Mutations in an antibody Fv against a paired amphipathic helix protein

Target, paired amphipathic helix protein from Trifolieae (possibly one domain of it): MKRIYADRPVIDHAYVSEYMHKLKDRFLNAPHVFPSFINIVSSYLHGEKSFDVVIREVGLLFEGNGDDLIDELNNWFSS
Starting design, an antibody Fv with each chain numbered sequentially: VH: QVQLQQPGAEVVKPGASVRLSCKASGYTFTSYYINWVKQRPGQGLEWIGNIYPANGKTNHNEKFKSKATLTADTSSSTAYMQLSSLTSDDSAVYYCARGNKLVGSSDYWGQGTTLTVSS VL: DVQMTQSPASLSVSVGETVTITCRASENIRGDLAWYQQKQGKSPQLLVYAADTLQAGVPSRFSGSGSGTQYSLKINSLQSEDFGSYYCQHADYRSSTFGSGTKLEIK
Both the structures and the changes in binding described here are computed by a model, and none of them has been measured.

The starting design is the first parent. What happens if light R30G, in CDR-L1, is combined with light Y93I, in CDR-L3?
Result: The pair is predicted to be damaging, so the parent stays. In the parent, light Arg30 forms a salt bridge with the target's Glu18 and lies against His21, while light Tyr93 touches His13 and hydrogen-bonds to both its side chain and its backbone. The mutant's pose is too uncertain to read new contacts. Glycine has no side chain to pair with Glu18, which may be part of the cost, though the two mutations are not separated.

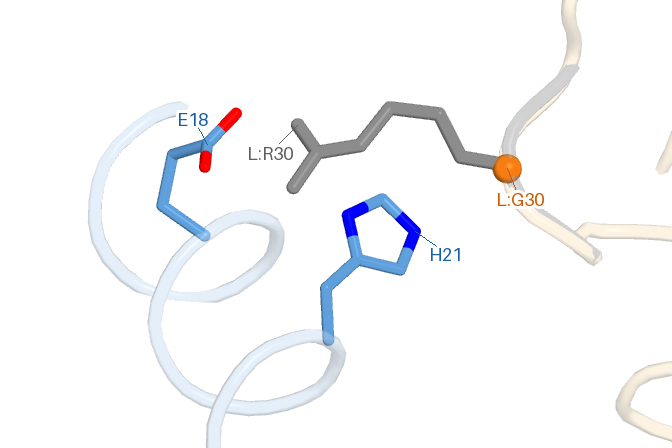
Close-up of light R30G laid onto the parent's pose, with the old side chain gray, the new one orange, and the target's Glu18 and His21 blue. Only one of the repeated predictions is pictured each time, with dashes for its possible hydrogen bonds; the text counts only contacts that most of the models share.

Next, heavy L102F in CDR-H3 joins light R30K in CDR-L1. One mutation enlarges a hydrophobic side chain; the other keeps a positive charge. How does the design compare with the parent?
Result: It ranks worse, and neither mutation is kept. Heavy Leu102 sits among the target's Met20, Ile38 and Val41, and light Arg30 pairs with Glu18 beside His21. No reliable pose emerges for the mutant. Because both swaps preserve the general character of the side chain, the contacts do not explain the loss.

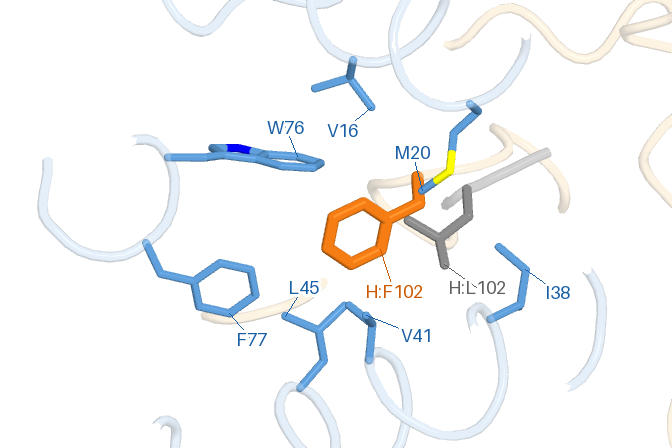
Close-up of heavy L102F with the target's Val16, Met20, Ile38, Val41, Leu45, Trp76 and Phe77.

Could light R30Y, in CDR-L1, work alongside light A50I, in CDR-L2?
Result: This design is less likely to bind, by the model, and the parent is unchanged. Light Arg30 again gives up its salt bridge with Glu18, and light Ala50 is a small residue resting against the target's Lys24 and Phe34. The model does not settle on a placement for the new side chains. Tyrosine carries no positive charge to match Glu18, a plausible reason for some of the loss.

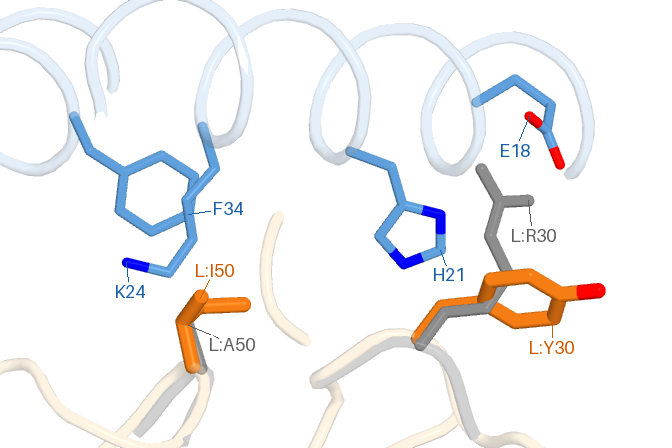
Close-up of light R30Y and light A50I laid onto the parent's pose, with the target's Glu18, His21, Lys24 and Phe34.

Now two conservative swaps: light D32E, in CDR-L1, adds length but keeps the charge, and light Y49F, in the framework, removes only a hydroxyl. Does the interface accept them?
Result: Predicted affinity decreases, and both are dropped. In the parent, light Asp32 hydrogen-bonds to the target's His21 and lies against it, while light Tyr49 touches Phe34 and Ile38. The mutant's arrangement cannot be trusted in detail. The extra length of glutamate may fit poorly near His21, but the contacts do not settle which mutation matters.

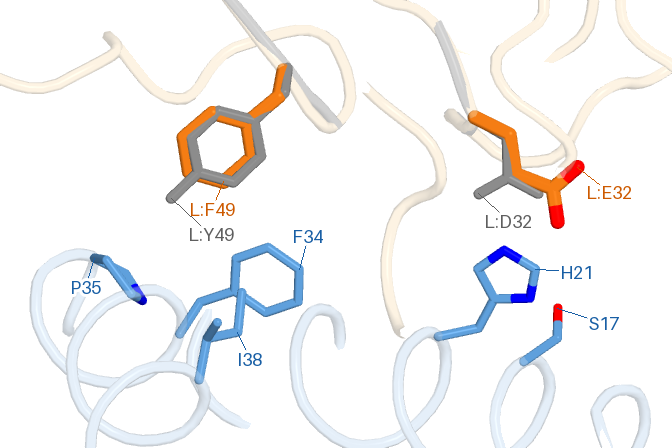
Close-up of light D32E and light Y49F laid onto the parent's pose, with the target's Ser17, His21, Phe34, Pro35 and Ile38.

What about heavy N100S, in CDR-H3, together with light A50L, in CDR-L2?
Result: The design is predicted to bind more weakly, leaving the parent in place. Heavy Asn100 only grazes the target's Ile38 and Ser42, whereas light Ala50 lies directly on Lys24 and Phe34. The mutant pose is again unclear. Leucine is much larger than alanine, so crowding at position 50 is a possible cause, but not an isolated one.

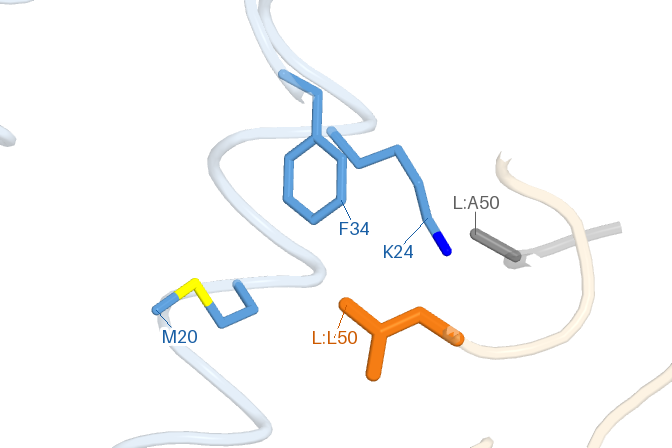
Close-up of light A50L with the target's Met20, Lys24 and Phe34.

Consider heavy Y33R, in CDR-H1, with light D52G, in CDR-L2. One brings in a positive charge, and the other removes a negative one. Is the exchange worthwhile?
Result: It is predicted to be damaging, and the parent remains. Heavy Tyr33 touches and hydrogen-bonds to the target's His13, while light Asp52 forms a salt bridge with Lys24. The mutant gives no dependable contacts to compare. Glycine cannot pair with Lys24, which probably contributes; the share owed to arginine is unknown.

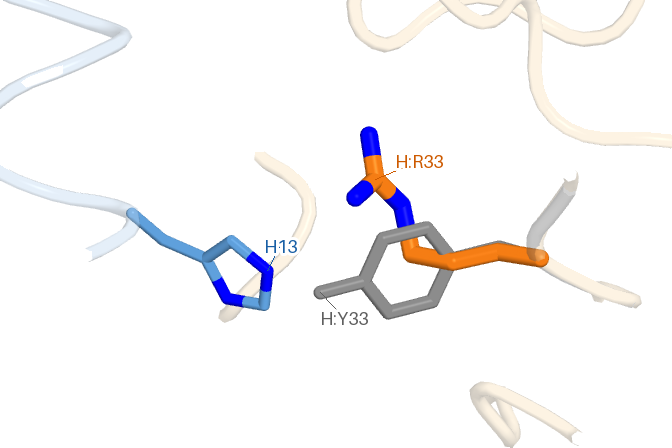
Close-up of heavy Y33R laid onto the parent's pose, with the target's His13.

Both mutations now fall on light-chain aspartates: light D32N in CDR-L1 and light D52Y in CDR-L2. Can the parent do without these charges?
Result: Against the parent, this design ranks worse, so both aspartates stay. Light Asp32 hydrogen-bonds to the target's His21, and light Asp52 holds its salt bridge with Lys24. Where the replacements would sit is not resolved. Tyrosine has no negative charge to offer Lys24, a likely part of the loss, though D32N may share in it.

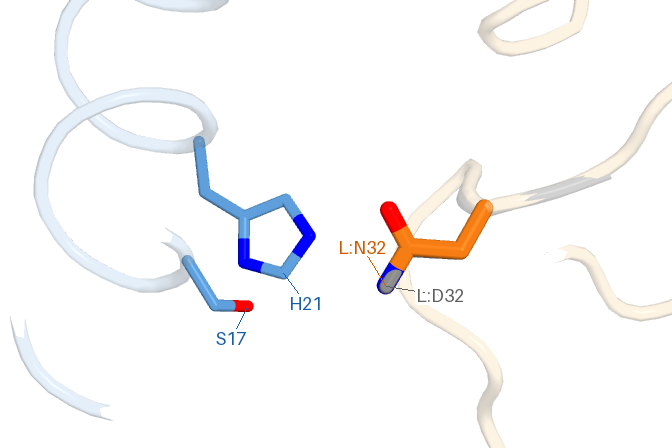
Close-up of light D32N laid onto the parent's pose, with the target's Ser17 and His21.

How does the parent respond to heavy T28S, in CDR-H1, plus light Y93F, in CDR-L3? Each removes a small group: a methyl from one, a hydroxyl from the other.
Result: The pair is predicted to be advantageous, and both mutations are carried forward in a new parent. Heavy Ser28 still touches the target's His46, as threonine did. Light Phe93 stays against His13 but loses both of tyrosine's hydrogen bonds there. The aromatic ring may be enough at this spot, although the contacts do not show where the gain comes from.

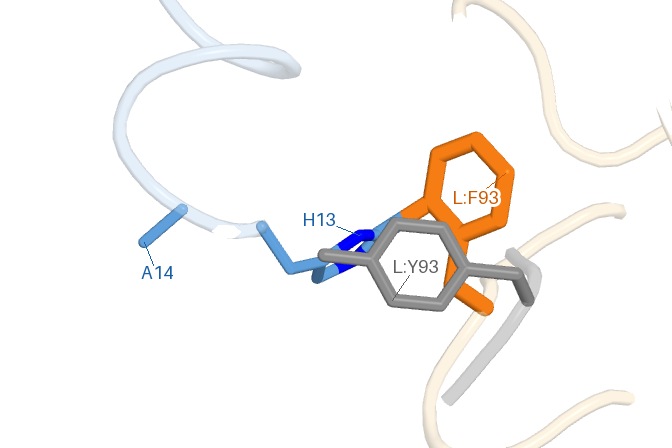
Close-up of light Y93F with the target's His13 and Ala14.

On this new parent, light R30V in CDR-L1 is paired with light T53A in CDR-L2. What do two small, nonpolar side chains do here?
Result: Predicted affinity decreases by a large margin, and the parent is kept. Light Arg30 bridges to the target's Glu18 and touches His21; light Thr53 hydrogen-bonds to Lys24 and rests on Phe34 and Pro35. No clear pose replaces these contacts. Valine's lack of charge opposite Glu18 is one probable cause, with T53A's effect left unseparated.

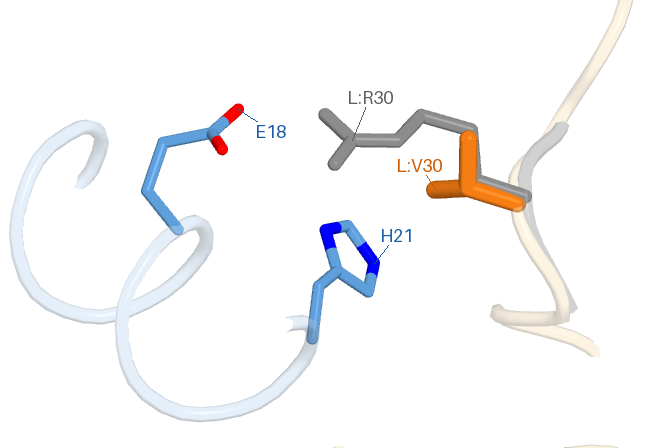
Close-up of light R30V laid onto the parent's pose, with the target's Glu18 and His21.

Would heavy L102I, in CDR-H3, be interchangeable with leucine when light D92S, in CDR-L3, comes with it?
Result: The model rates this design much less likely to bind, and neither mutation survives. Heavy Leu102 lies in a hydrophobic cluster formed by the target's Met20, Phe37, Ile38, Val41 and Trp76, while light Asp92 has no steady contact. The mutant pose is unreliable. Isoleucine is equally hydrophobic but shaped differently; the contacts alone do not account for so large a drop.

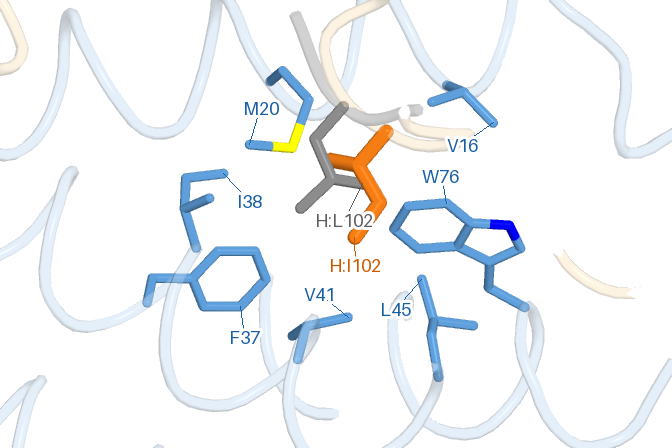
Close-up of heavy L102I with the target's Val16, Met20, Phe37, Ile38, Val41, Leu45 and Trp76.

Two heavy-chain positions now receive aromatic rings: S31Y in CDR-H1 and K101F in CDR-H3. What follows?
Result: This design ranks far better and becomes the parent, with both mutations carried forward. Heavy Ser31 had touched the target's Leu45 and hydrogen-bonded to its backbone; Tyr31 lies against Arg8 instead. Heavy Lys101 had only brushed Val16 and Leu45, whereas Phe101 settles on Ile11, Val41 and Leu45. A hydrophobic ring likely suits these nonpolar neighbors better than a charged lysine, but the gain belongs to the pair.

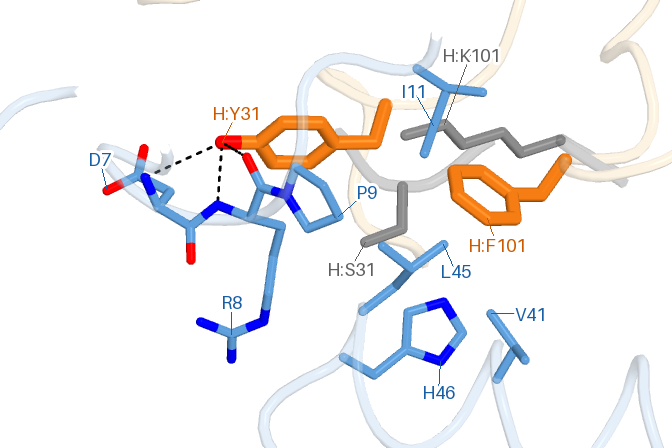
Close-up of heavy S31Y and heavy K101F with the target's Asp7, Arg8, Pro9, Ile11, Val41, Leu45 and His46.

With that parent, does light R30Y in CDR-L1 fare differently when light Y49G, in the framework, accompanies it?
Result: It is predicted to bind far more weakly, so Arg30 and Tyr49 remain. Light Arg30 has its salt bridge with the target's Glu18 and a hydrogen bond to His21; light Tyr49 covers Phe34 and Ile38. The mutant's contacts are not resolved. Glycine leaves nothing to cover those two hydrophobic residues, and tyrosine cannot replace the charge, so either change could contribute.

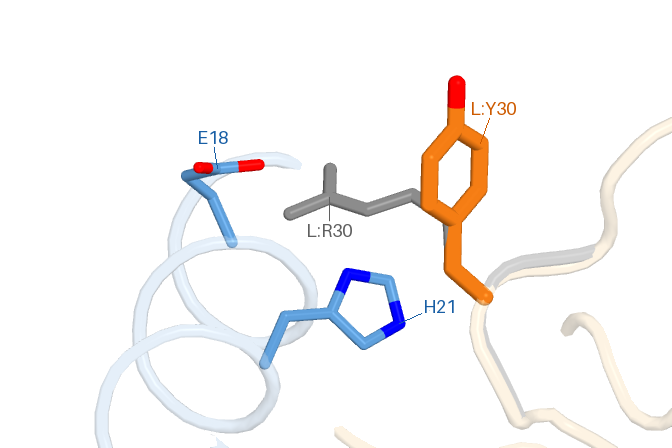
Close-up of light R30Y laid onto the parent's pose, with the target's Glu18 and His21.

Suppose heavy K57E, in CDR-H2, reverses a charge while light T53F, in CDR-L2, swaps a small polar residue for an aromatic one. Which way does the design move?
Result: It moves up: the model predicts tighter binding, and both mutations join the parent. Heavy Lys57 had no steady contact, but Glu57 touches and hydrogen-bonds to the target's His13. Light Thr53 gives up its hydrogen bond to Lys24, while Phe53 spreads over Lys24, Pro31, Phe34 and Pro35. Light Tyr49 loses its contact with Ile38. Phenylalanine's larger hydrophobic surface plausibly helps beside the prolines and Phe34, though K57E may also matter.

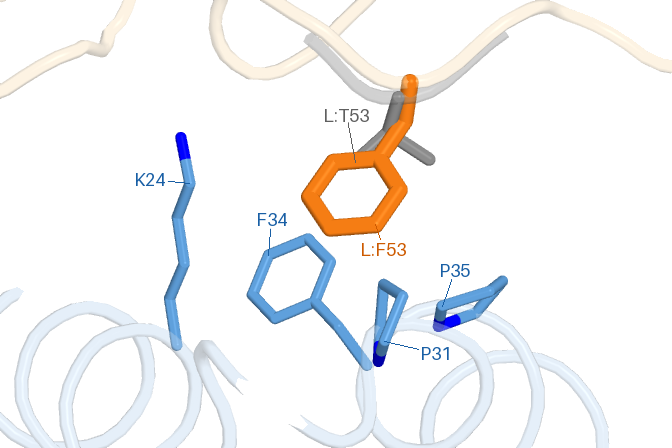
Close-up of light T53F with the target's Lys24, Pro31, Phe34 and Pro35.

What if light F93Y restores the hydroxyl in CDR-L3, while heavy T30V, in CDR-H1, makes a polar residue nonpolar?
Result: The pair is predicted to be tolerated, with affinity about the same, and the parent keeps Thr30 and Phe93. Heavy position 30 has no steady contact either way. Light Tyr93 stays on the target's His13, adds contact with Ala14 and hydrogen-bonds to its backbone, and heavy Tyr52 gains contact with His13. Against that, heavy Ser28 leaves His46, heavy Glu57 loses its hydrogen bond to His13, and light Arg94 leaves His13. Gains and losses may roughly cancel.

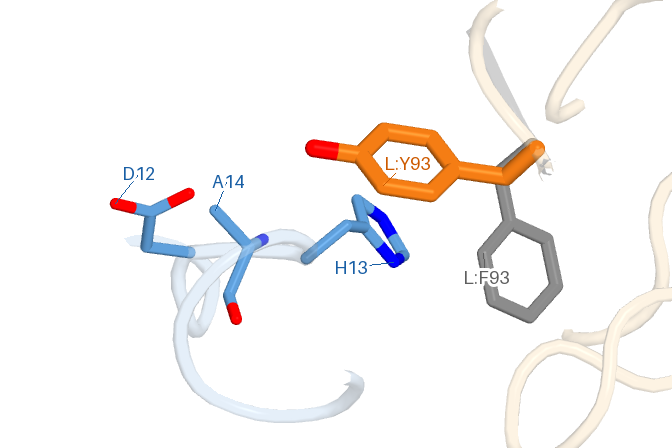
Close-up of light F93Y with the target's Asp12, His13 and Ala14.

Finally, heavy L102F and heavy V103D change neighboring positions in CDR-H3. How does the parent take a larger ring next to a new negative charge?
Result: The design is more likely to bind, by the model, and both mutations are carried forward. Heavy Leu102 touched the target's Met20, Phe37, Ile38 and Val41; Phe102 keeps all but Phe37 and adds Leu45 and Trp76. Heavy Val103 leaves Phe34, and Asp103 has no steady contact. The pose also shifts: heavy Tyr31 reaches Pro9 and its backbone hydrogen-bonds to His13, while heavy Tyr52 hydrogen-bonds to the backbone of Ile11. Heavy Ser28 loses His46, and Tyr32 and Tyr33 lose hydrogen bonds to His46 and His13. The larger hydrophobic ring at 102 may help, but the shift and V103D prevent firm credit.

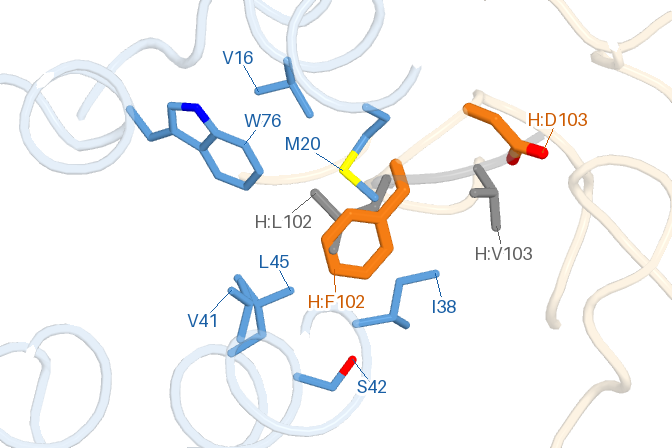
Close-up of heavy L102F and heavy V103D with the target's Val16, Met20, Ile38, Val41, Ser42, Leu45 and Trp76.

This last design is the overall best, predicted to bind far more tightly than the start. It carries heavy T28S, S31Y, K57E, K101F, L102F and V103D, and light T53F and Y93F.
Final design: VH: QVQLQQPGAEVVKPGASVRLSCKASGYSFTYYYINWVKQRPGQGLEWIGNIYPANGETNHNEKFKSKATLTADTSSSTAYMQLSSLTSDDSAVYYCARGNFFDGSSDYWGQGTTLTVSS VL: DVQMTQSPASLSVSVGETVTITCRASENIRGDLAWYQQKQGKSPQLLVYAADFLQAGVPSRFSGSGSGTQYSLKINSLQSEDFGSYYCQHADFRSSTFGSGTKLEIK

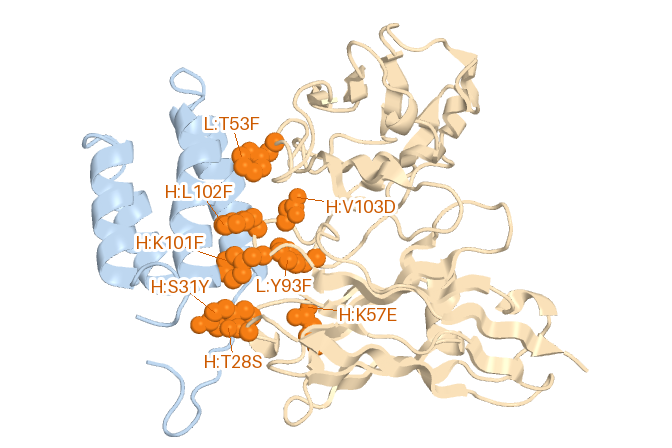
The whole final complex, with the target pale blue, the binder pale orange, and the side chains that differ from the start shown as orange spheres.

What does this target want from a binder? The predictions favor aromatic, hydrophobic side chains from the heavy chain. Phe101 and Phe102 cover a nonpolar surface that includes the target's Ile11, Val16, Met20, Ile38, Val41, Leu45 and Trp76, while Tyr31 adds Pro9 and Phe77. Context matters: L102F fares worse in one pairing and better in another, on a later parent that already has Phe101. L102I is best avoided.

The light chain supplies matched charges. Keep Arg30 for Glu18 and Asp52 for Lys24; every replacement tried at either position ranks worse, even lysine at 30, although always with a second mutation. Asp32, beside His21, is also best kept, since neither glutamate nor asparagine does well in its pairing.

Around these, the predictions favor a small residue at light 50, tyrosine at light 49, and an aromatic ring at light 93, where phenylalanine and tyrosine come out close. Phenylalanine at light 53 looks useful against Pro35 and Ile38, whereas alanine there appears in a much weaker design. Heavy Glu57 and Asp103 show no contact in the final interface, so their value remains open. Since the mutations came in pairs, these are preferences to test singly, not settled rules.